# Mutating a nanobody against a DUF2087 protein

The target was a DUF2087 domain-containing protein from Bacillota.

Target sequence: MSTTELYFEIEKFQDSEGRLTLFPAKRRNKIISLFYLATKFEADVIYTEKQINEIIEANHTFQDKWLLRRELINLGLLCRLTDGSEYWLSKEPPLIENLLL

Starting nanobody, numbered sequentially along the chain: QVQLVETGGGLVQAGGSLRLSCAASGNTSGINAMGWYRQAPGKQRELVAAIIGDILRLYADSVQGRFTISRDNAKNAVYLQMNSLTPEDTAVYFCNARGERKGRGSPADQYWGQGTQVTVSS

Here is the predicted structure of the unmutated complex.
Amino acid sequence: MSTTELYFEIEKFQDSEGRLTLFPAKRRNKIISLFYLATKFEADVIYTEKQINEIIEANHTFQDKWLLRRELINLGLLCRLTDGSEYWLSKEPPLIENLLL
Amino acid sequence: QVQLVETGGGLVQAGGSLRLSCAASGNTSGINAMGWYRQAPGKQRELVAAIIGDILRLYADSVQGRFTISRDNAKNAVYLQMNSLTPEDTAVYFCNARGERKGRGSPADQYWGQGTQVTVSS
């Protein structure tokens, strides 16, 4: 299955407004979901933790913004200072196809 | 309200390279994704590559490793670098842009360029 075909499968995990309705169990689908959430952040912007949480909250329905934020950081899509005062979109993110091998 | 203009197509020998460009103009503030589709004679239009937001790049299996999509937000432009071309890459290439969904059940707006011909000779 191509990376393009996997993109269309993200819709299985969304409501009509594009919000994630669950965090998928299968690793491949988790990665796609996290990349989808990462598209909601802008490059070259410095966010507060509150702003990150607000964006994540607006894009899912299962009330677990802490999990999603941690997963975005662990996957290398979102970066932060150790004290949590500044967050930003990774400037050198992993390539999704390399993660889906 | 969005106009897309493709450039960079042409004739190239197998093994060669081309770089396609697509410039977006008009009310571009709502565009979330840009990409390239292609249509060969007698075939359905297929997605070649897309860039979504600032971070997600997607490729068709047939072009992965050979084609690279990139974006210049200051110019509202997207580019497709096509390397190691084969005759099977011959097609009209269309730029596509997508906006965000407009609520429950509403499809996102889509915009299309007029297409640019790429011909790869053996």

Every structure and effect described here was computed, and none was confirmed by experiment.

## N to H at position 32, I to L at 52, Y to F at 59

We began with three mutations at once. In the binder, N32 of CDR1 grazed target T39, while in CDR2, I52 packed against target Y7 and T39, and Y59 brushed target T4 and E97.

In the prediction, the trio appeared to improve binding, and this variant became the reference, the design to beat. Binder H32 hydrogen-bonded to target T39 and packed against it, while L52 kept only target Y7. The backbone of binder F59 paired with target T3 and T4, and binder D61 reached target M1 and S2. No one mutation could be given the credit.

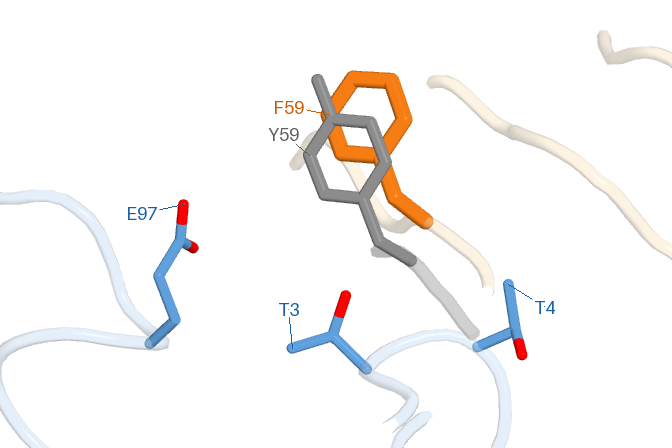
Y to F at position 59 beside target T3, T4 and E97, with the old side chain gray, the new one orange and target residues blue. Dashes in these pictures mark polar contacts in a single prediction; some don't hold up in repeat predictions, and the text doesn't count them.

## R to Y at position 104

Binder R104, in CDR3, only skimmed target E11, K12 and D15. For this binder, tyrosine was predicted to be binding-neutral, so the reference stood. The ring rested on target S16, apparently a fair trade for the arginine's loose contacts.

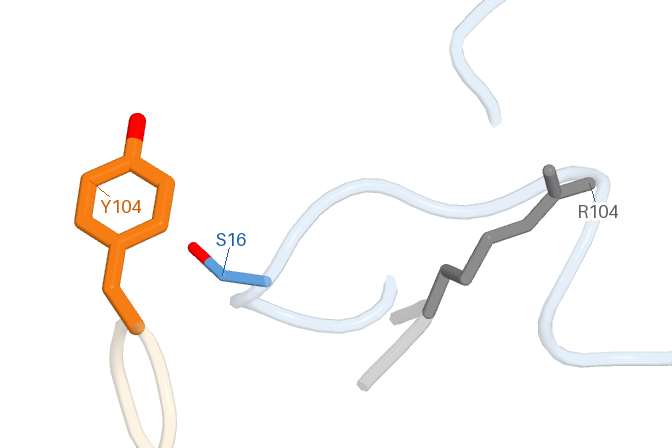
R to Y at position 104 near target S16, with the old binder laid onto the new pose.

## F to Y at position 59

Next we put back the hydroxyl on binder F59, whose backbone bonded to target T3 and T4. The modelled variant probably bound just as tightly, and F59 stayed. The same bonds formed, as we might expect of main-chain contacts. This suggested that the earlier gain came from binder H32, L52 or both.

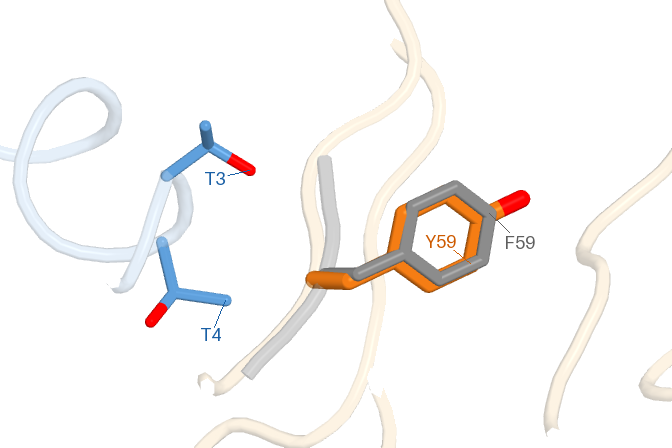
F to Y at position 59 beside target T3 and T4.

## L to A at position 56

Binder L56, in CDR2, nestled against target F35, T39 and I96. As a result of trimming it to alanine, a great deal of predicted affinity was lost, and we kept leucine. The variant could not be placed on the target with confidence. A methyl group was presumably too short to cover this largely hydrophobic patch.

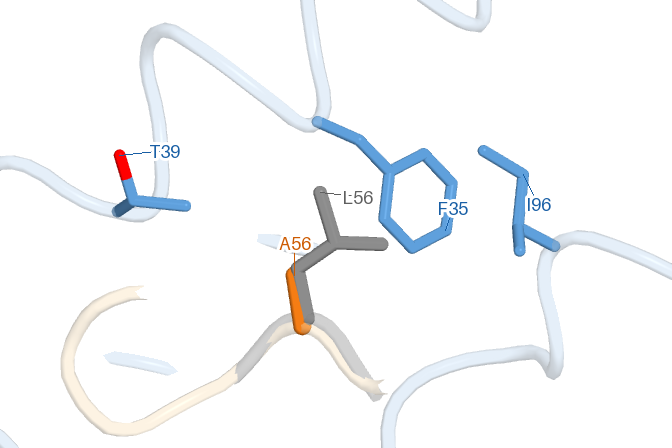
L to A at position 56 near target F35, T39 and I96, with the variant laid onto the earlier design's pose.

## L to K at position 58

Two residues along, binder L58 lay against target T3, T4 and Y7. With lysine there, the binder was predicted to hold the target far more loosely, and the reference remained. No reliable binding mode emerged. Lysine may have brought a charge, which is costly to remove from water, to a spot better suited to leucine.

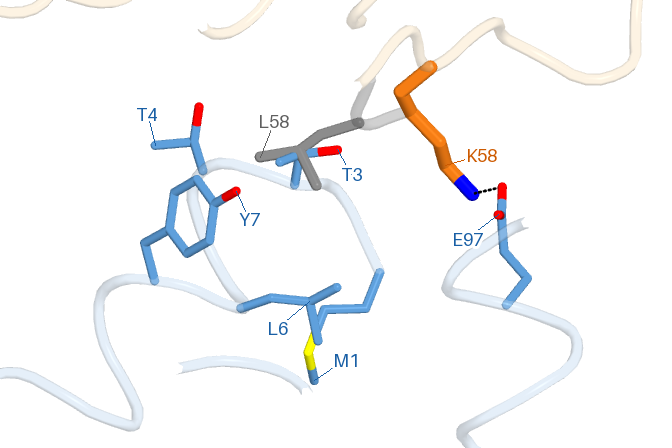
L to K at position 58 among target M1, T3, T4, L6, Y7 and E97.

## R to Y at position 101

Binder R101, in CDR3, packed against target Y7 and E11 and formed a salt bridge with the latter. Tyrosine appeared to have no effect on computed binding and was not carried forward. It hydrogen-bonded to target E11 and packed against it, so a neutral partner seemed to serve that glutamate as well as a charged one.

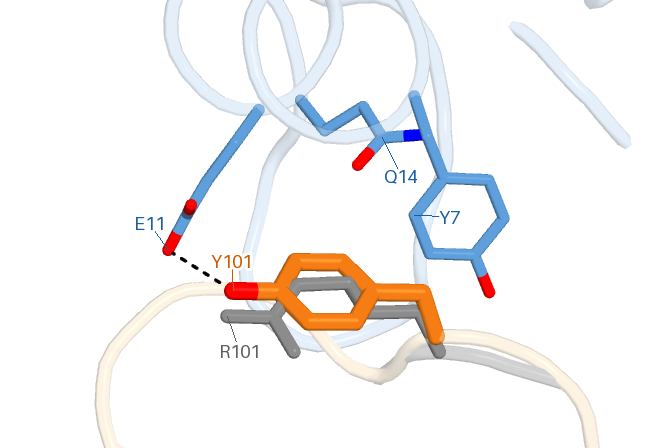
R to Y at position 101 near target Y7, E11 and Q14.

## L to Y at position 56

We returned to binder L56 and its neighbors, target F35, T39 and I96. For this binder, tyrosine severely hindered predicted binding, leaving no trustworthy pose, and leucine stayed. Taken with the alanine result, this suggested a site particular about size and shape, which neither a methyl group nor a bulky, polar-tipped ring could match.

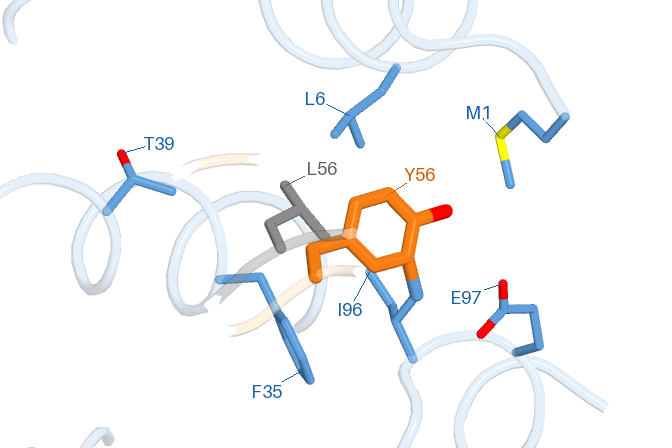
L to Y at position 56 with target residues including L6, F35, T39 and I96.

## G to W at position 53, E to D at 100, G to D at 103

Binder G53, in CDR2, sat lightly against target T39. In CDR3, E100 hydrogen-bonded to target Y36 and made a salt bridge with target K40, while G103 skirted the target loop from Q14 to G18.

The modelled triple variant probably bound far less tightly, and we set it aside. Its placement was uncertain and the blame could not be divided. Either glycine replacement might have crowded the interface, or the shorter acid might have fallen short of its partners.

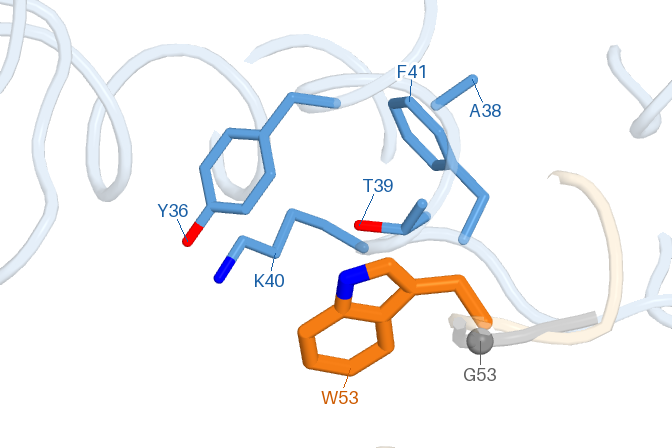
G to W at position 53 near target Y36, T39 and K40, with the variant laid onto the earlier design's pose.

## G to T at position 53

This time binder G53, with its faint contact to target T39, was mutated alone. As a result of the threonine, predicted affinity fell sharply, and glycine was retained. Again there was no dependable pose. The loop may have lacked room for a side chain, or needed backbone angles that glycine adopts most easily.

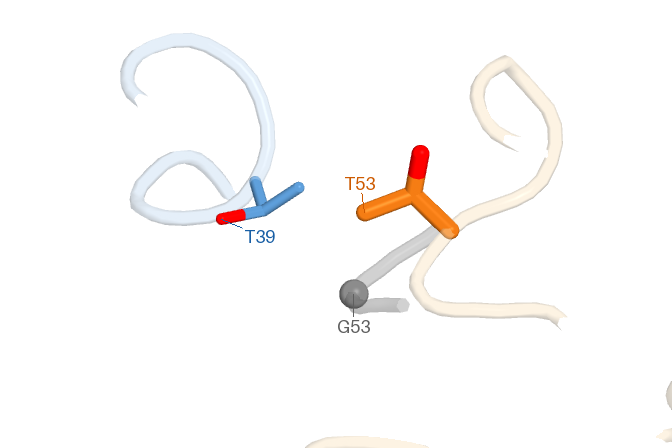
G to T at position 53 next to target T39.

## R to N at position 98

Binder R98, at the base of CDR3, made only glancing contact with target Y7. With asparagine there, the binder was predicted to hold the target much more tightly, and this variant became the reference.

Binder N98 hydrogen-bonded to target Y7, and the whole pose shifted. Binder H32 now bonded to target Y7 too, and packed against it and target Y36. Meanwhile, binder L47 and L58 left target T4, and binder L56 left target I96. Removing the long, charged arginine may have let the nanobody settle differently, so the gain need not have come from one bond.

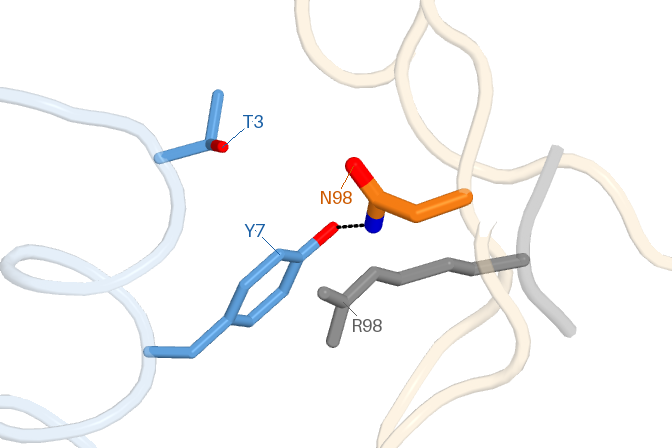
R to N at position 98 near target T3 and Y7.

## G to Y at position 105

Binder G105, in CDR3, hardly reached target E11. Tyrosine appeared to improve computed binding, giving us a new reference.

Its ring packed against target Y7 and F8, and covering these aromatic helix residues was the likely benefit. Binder Y37, in the framework, bonded to the backbone of target T3, and the backbone of binder G103 bonded to target Y36. Binder N98 swapped its hydrogen bond with target Y7 for packing, and binder R101 gave up its salt bridge, so neither bond seemed essential.

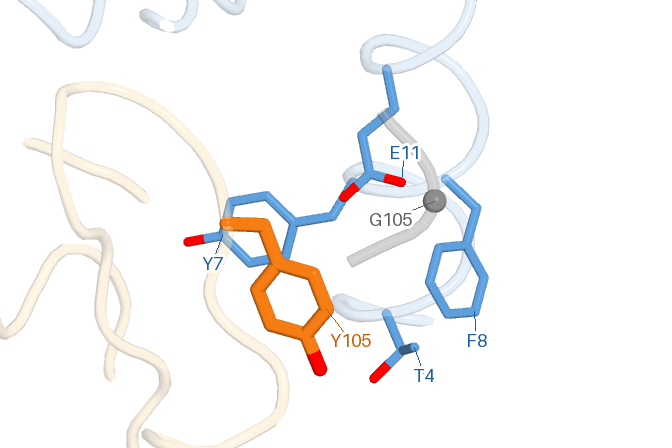
G to Y at position 105 near target T4, Y7, F8 and E11, with the old binder laid onto the new pose.

## G to S at position 103

By now, the backbone of binder G103 was hydrogen-bonded to target Y36 and K40. For this binder, serine greatly hindered predicted binding, and glycine stayed. The serine found no lasting contact, and the losses spread: binder Y37, L52 and N98 let go of target T3, L6 and Y7, respectively. Glycine probably allowed a loop shape that even a small side chain disturbed.

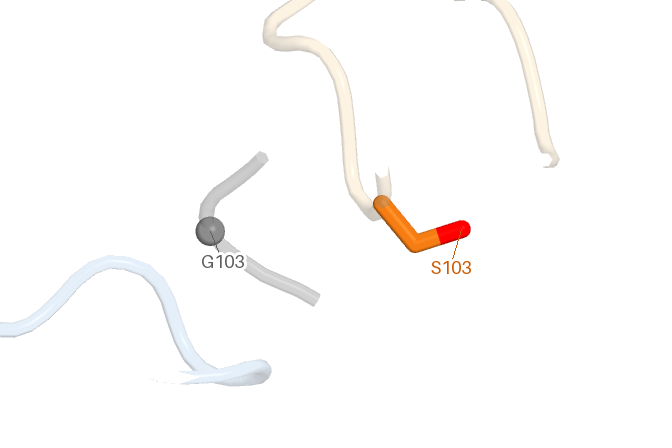
G to S at position 103, with the old binder laid onto the new pose and no target residue near enough to draw.

## D to N at position 54

Binder D54, in CDR2, packed against target A43 and hydrogen-bonded to its backbone. Asparagine probably left the modelled binder holding on just as tightly, and the reference was unchanged. It kept the packing and bonded to the backbone of target F41 instead, suggesting that the negative charge was dispensable.

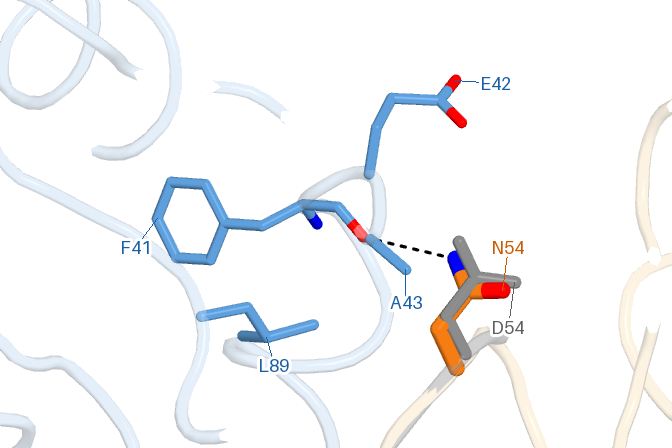
D to N at position 54 near target F41, E42, A43 and L89.

## D to A at position 54

Alanine went further, removing the group through which binder D54 bonded to target A43. As a result, predicted affinity was neither gained nor lost, and we kept aspartate. Alanine still packed against target A43. The hydrogen bond seemed to add little, perhaps because water could satisfy the target loop equally well.

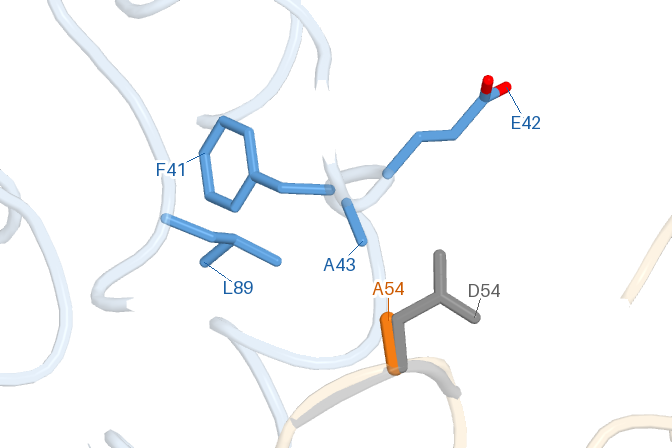
D to A at position 54 near target F41, E42, A43 and L89.

## G to A at position 53

Here we added just a methyl group to binder G53, which still grazed target T39. This variant was predicted to bind far more loosely and was dropped.

Alanine did pack against target T39, but binder H32 lost its hydrogen bond to that residue and its packing with target Y36, and binder Y37 lost its bond to the backbone of target T3. As with threonine, a side chain here seemed incompatible with the close fit around it.

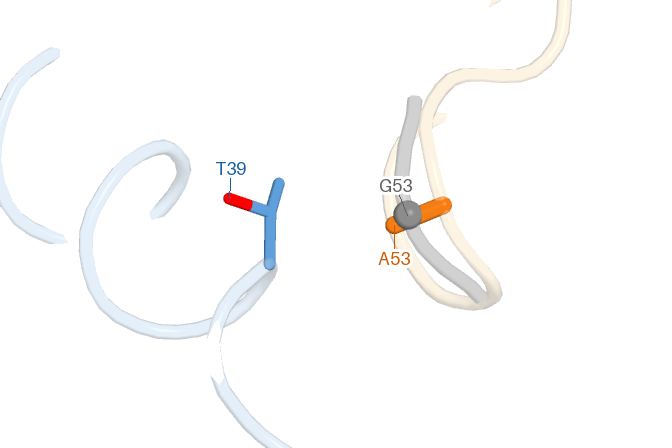
G to A at position 53 next to target T39.

## D to N at position 54, L to K at 58, N to M at 98

Binder D54 held target A43, and binder N98 packed against target Y7. Binder L58 now only brushed target M1, S2, T3, I96 and E97.

Together, these mutations appeared to impair computed binding severely, with no convincing pose, and the reference stood. Asparagine at 54 had been neutral alone, whereas lysine at 58 had been damaging in the earlier pose. That made lysine a suspect, although methionine was never tested separately.

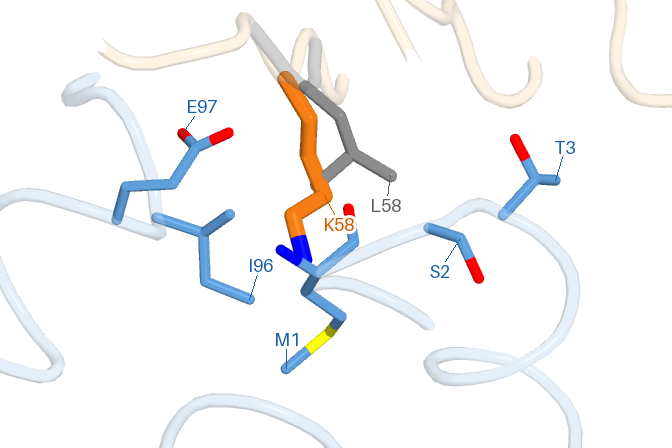
L to K at position 58 near target M1, S2, T3, I96 and E97, with the variant laid onto the earlier design's pose.

## L to F at position 58

Binder L58, still loosely touching target M1 to T3, I96 and E97, was next given an aromatic ring. For this binder, phenylalanine hindered predicted binding, so leucine remained.

The ring packed against target M1, T3, L6 and I96, but binder H32 lost its hold on target Y7 and Y36. The added bulk may have nudged the nanobody away from more valuable contacts. Like the lysine result, this pointed to leucine as the better fit.

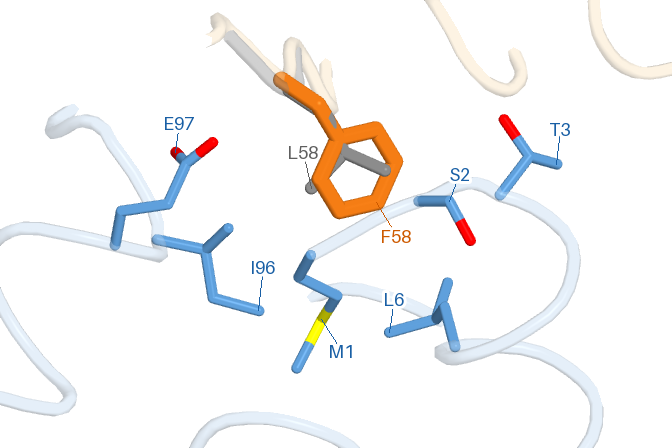
L to F at position 58 with target residues including M1, T3, L6 and I96.

## F to Y at position 59

We revisited binder F59, which in the current pose packed against target L95 and bonded through its backbone to target E97. Tyrosine probably left the modelled binding just as tight, and F59 stayed. Both contacts survived, so the hydroxyl seemed immaterial in this setting too.

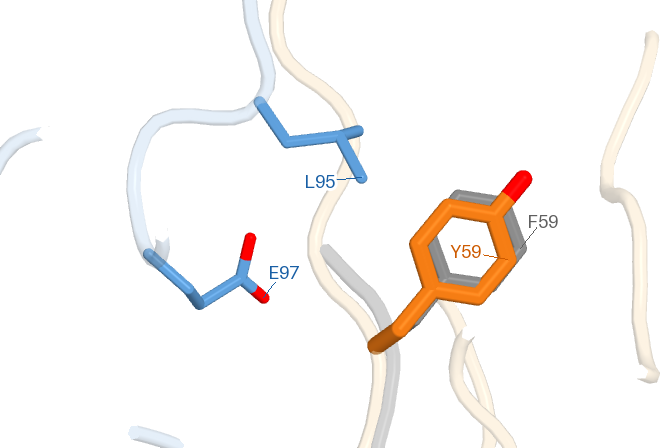
F to Y at position 59 beside target L95 and E97.

## A to W at position 33, R to K at 57, K to R at 102

Binder A33, in CDR1, packed against target Y7. Binder R57, in CDR2, skimmed target L95 to E97, and binder K102, in CDR3, skimmed target S16 to G18.

As a result of these mutations, predicted affinity was lost, and the reference stood. Binder W33 packed against target T3 and L6 instead of Y7, while the exchanged basic residues stayed peripheral. Binder H32 lost its hydrogen bonds to target Y7 and T39. The large tryptophan may have displaced its neighbor, but no variant isolated it.

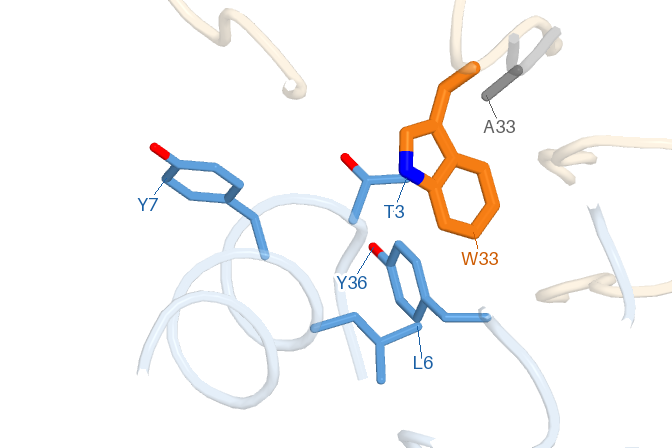
A to W at position 33 near target T3, L6, Y7 and Y36.

## What the predictions favored

The best design carried five mutations: N to H at position 32, I to L at 52, Y to F at 59, R to N at 98 and G to Y at 105. It was predicted to bind much better than the starting nanobody, with a confidently modelled interface.

Its sequence was: QVQLVETGGGLVQAGGSLRLSCAASGNTSGIHAMGWYRQAPGKQRELVAAILGDILRLFADSVQGRFTISRDNAKNAVYLQMNSLTPEDTAVYFCNANGERKGRYSPADQYWGQGTQVTVSS

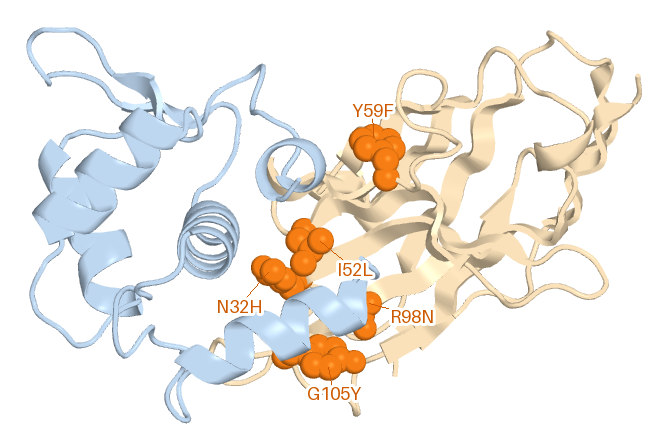
The whole final complex, with the target pale blue, the binder pale orange and the side chains that differ from the start as orange spheres.

The predictions favored a binder gathered around target Y7 and the helix bearing target Y36, T39 and K40. Histidine at binder position 32 bridged the two, and variants that loosened its grip fared worse. Binder A33, L52 and N98 also packed against target Y7, with the compact, neutral asparagine much preferred to arginine. An aromatic ring at binder position 105 covered target Y7 and F8, and binder E100 supplied an acidic partner for target Y36 and K40.

In CDR2, the predictions favored medium-sized aliphatic side chains: leucine at 56 against target L6, F35 and T39, and leucine at 58. Binder I55, never varied, lay against target A38, L77, L89 and P93. Binder positions 54, 59, 101 and 104 tolerated the replacements tried.

The changes to avoid, by these predictions, were adding a side chain at binder G53 or G103, shrinking or enlarging L56, and putting a positive charge or a ring at 58. Extra packing at one position tended not to pay when it cost the binder its hold on target Y7, Y36 and T39.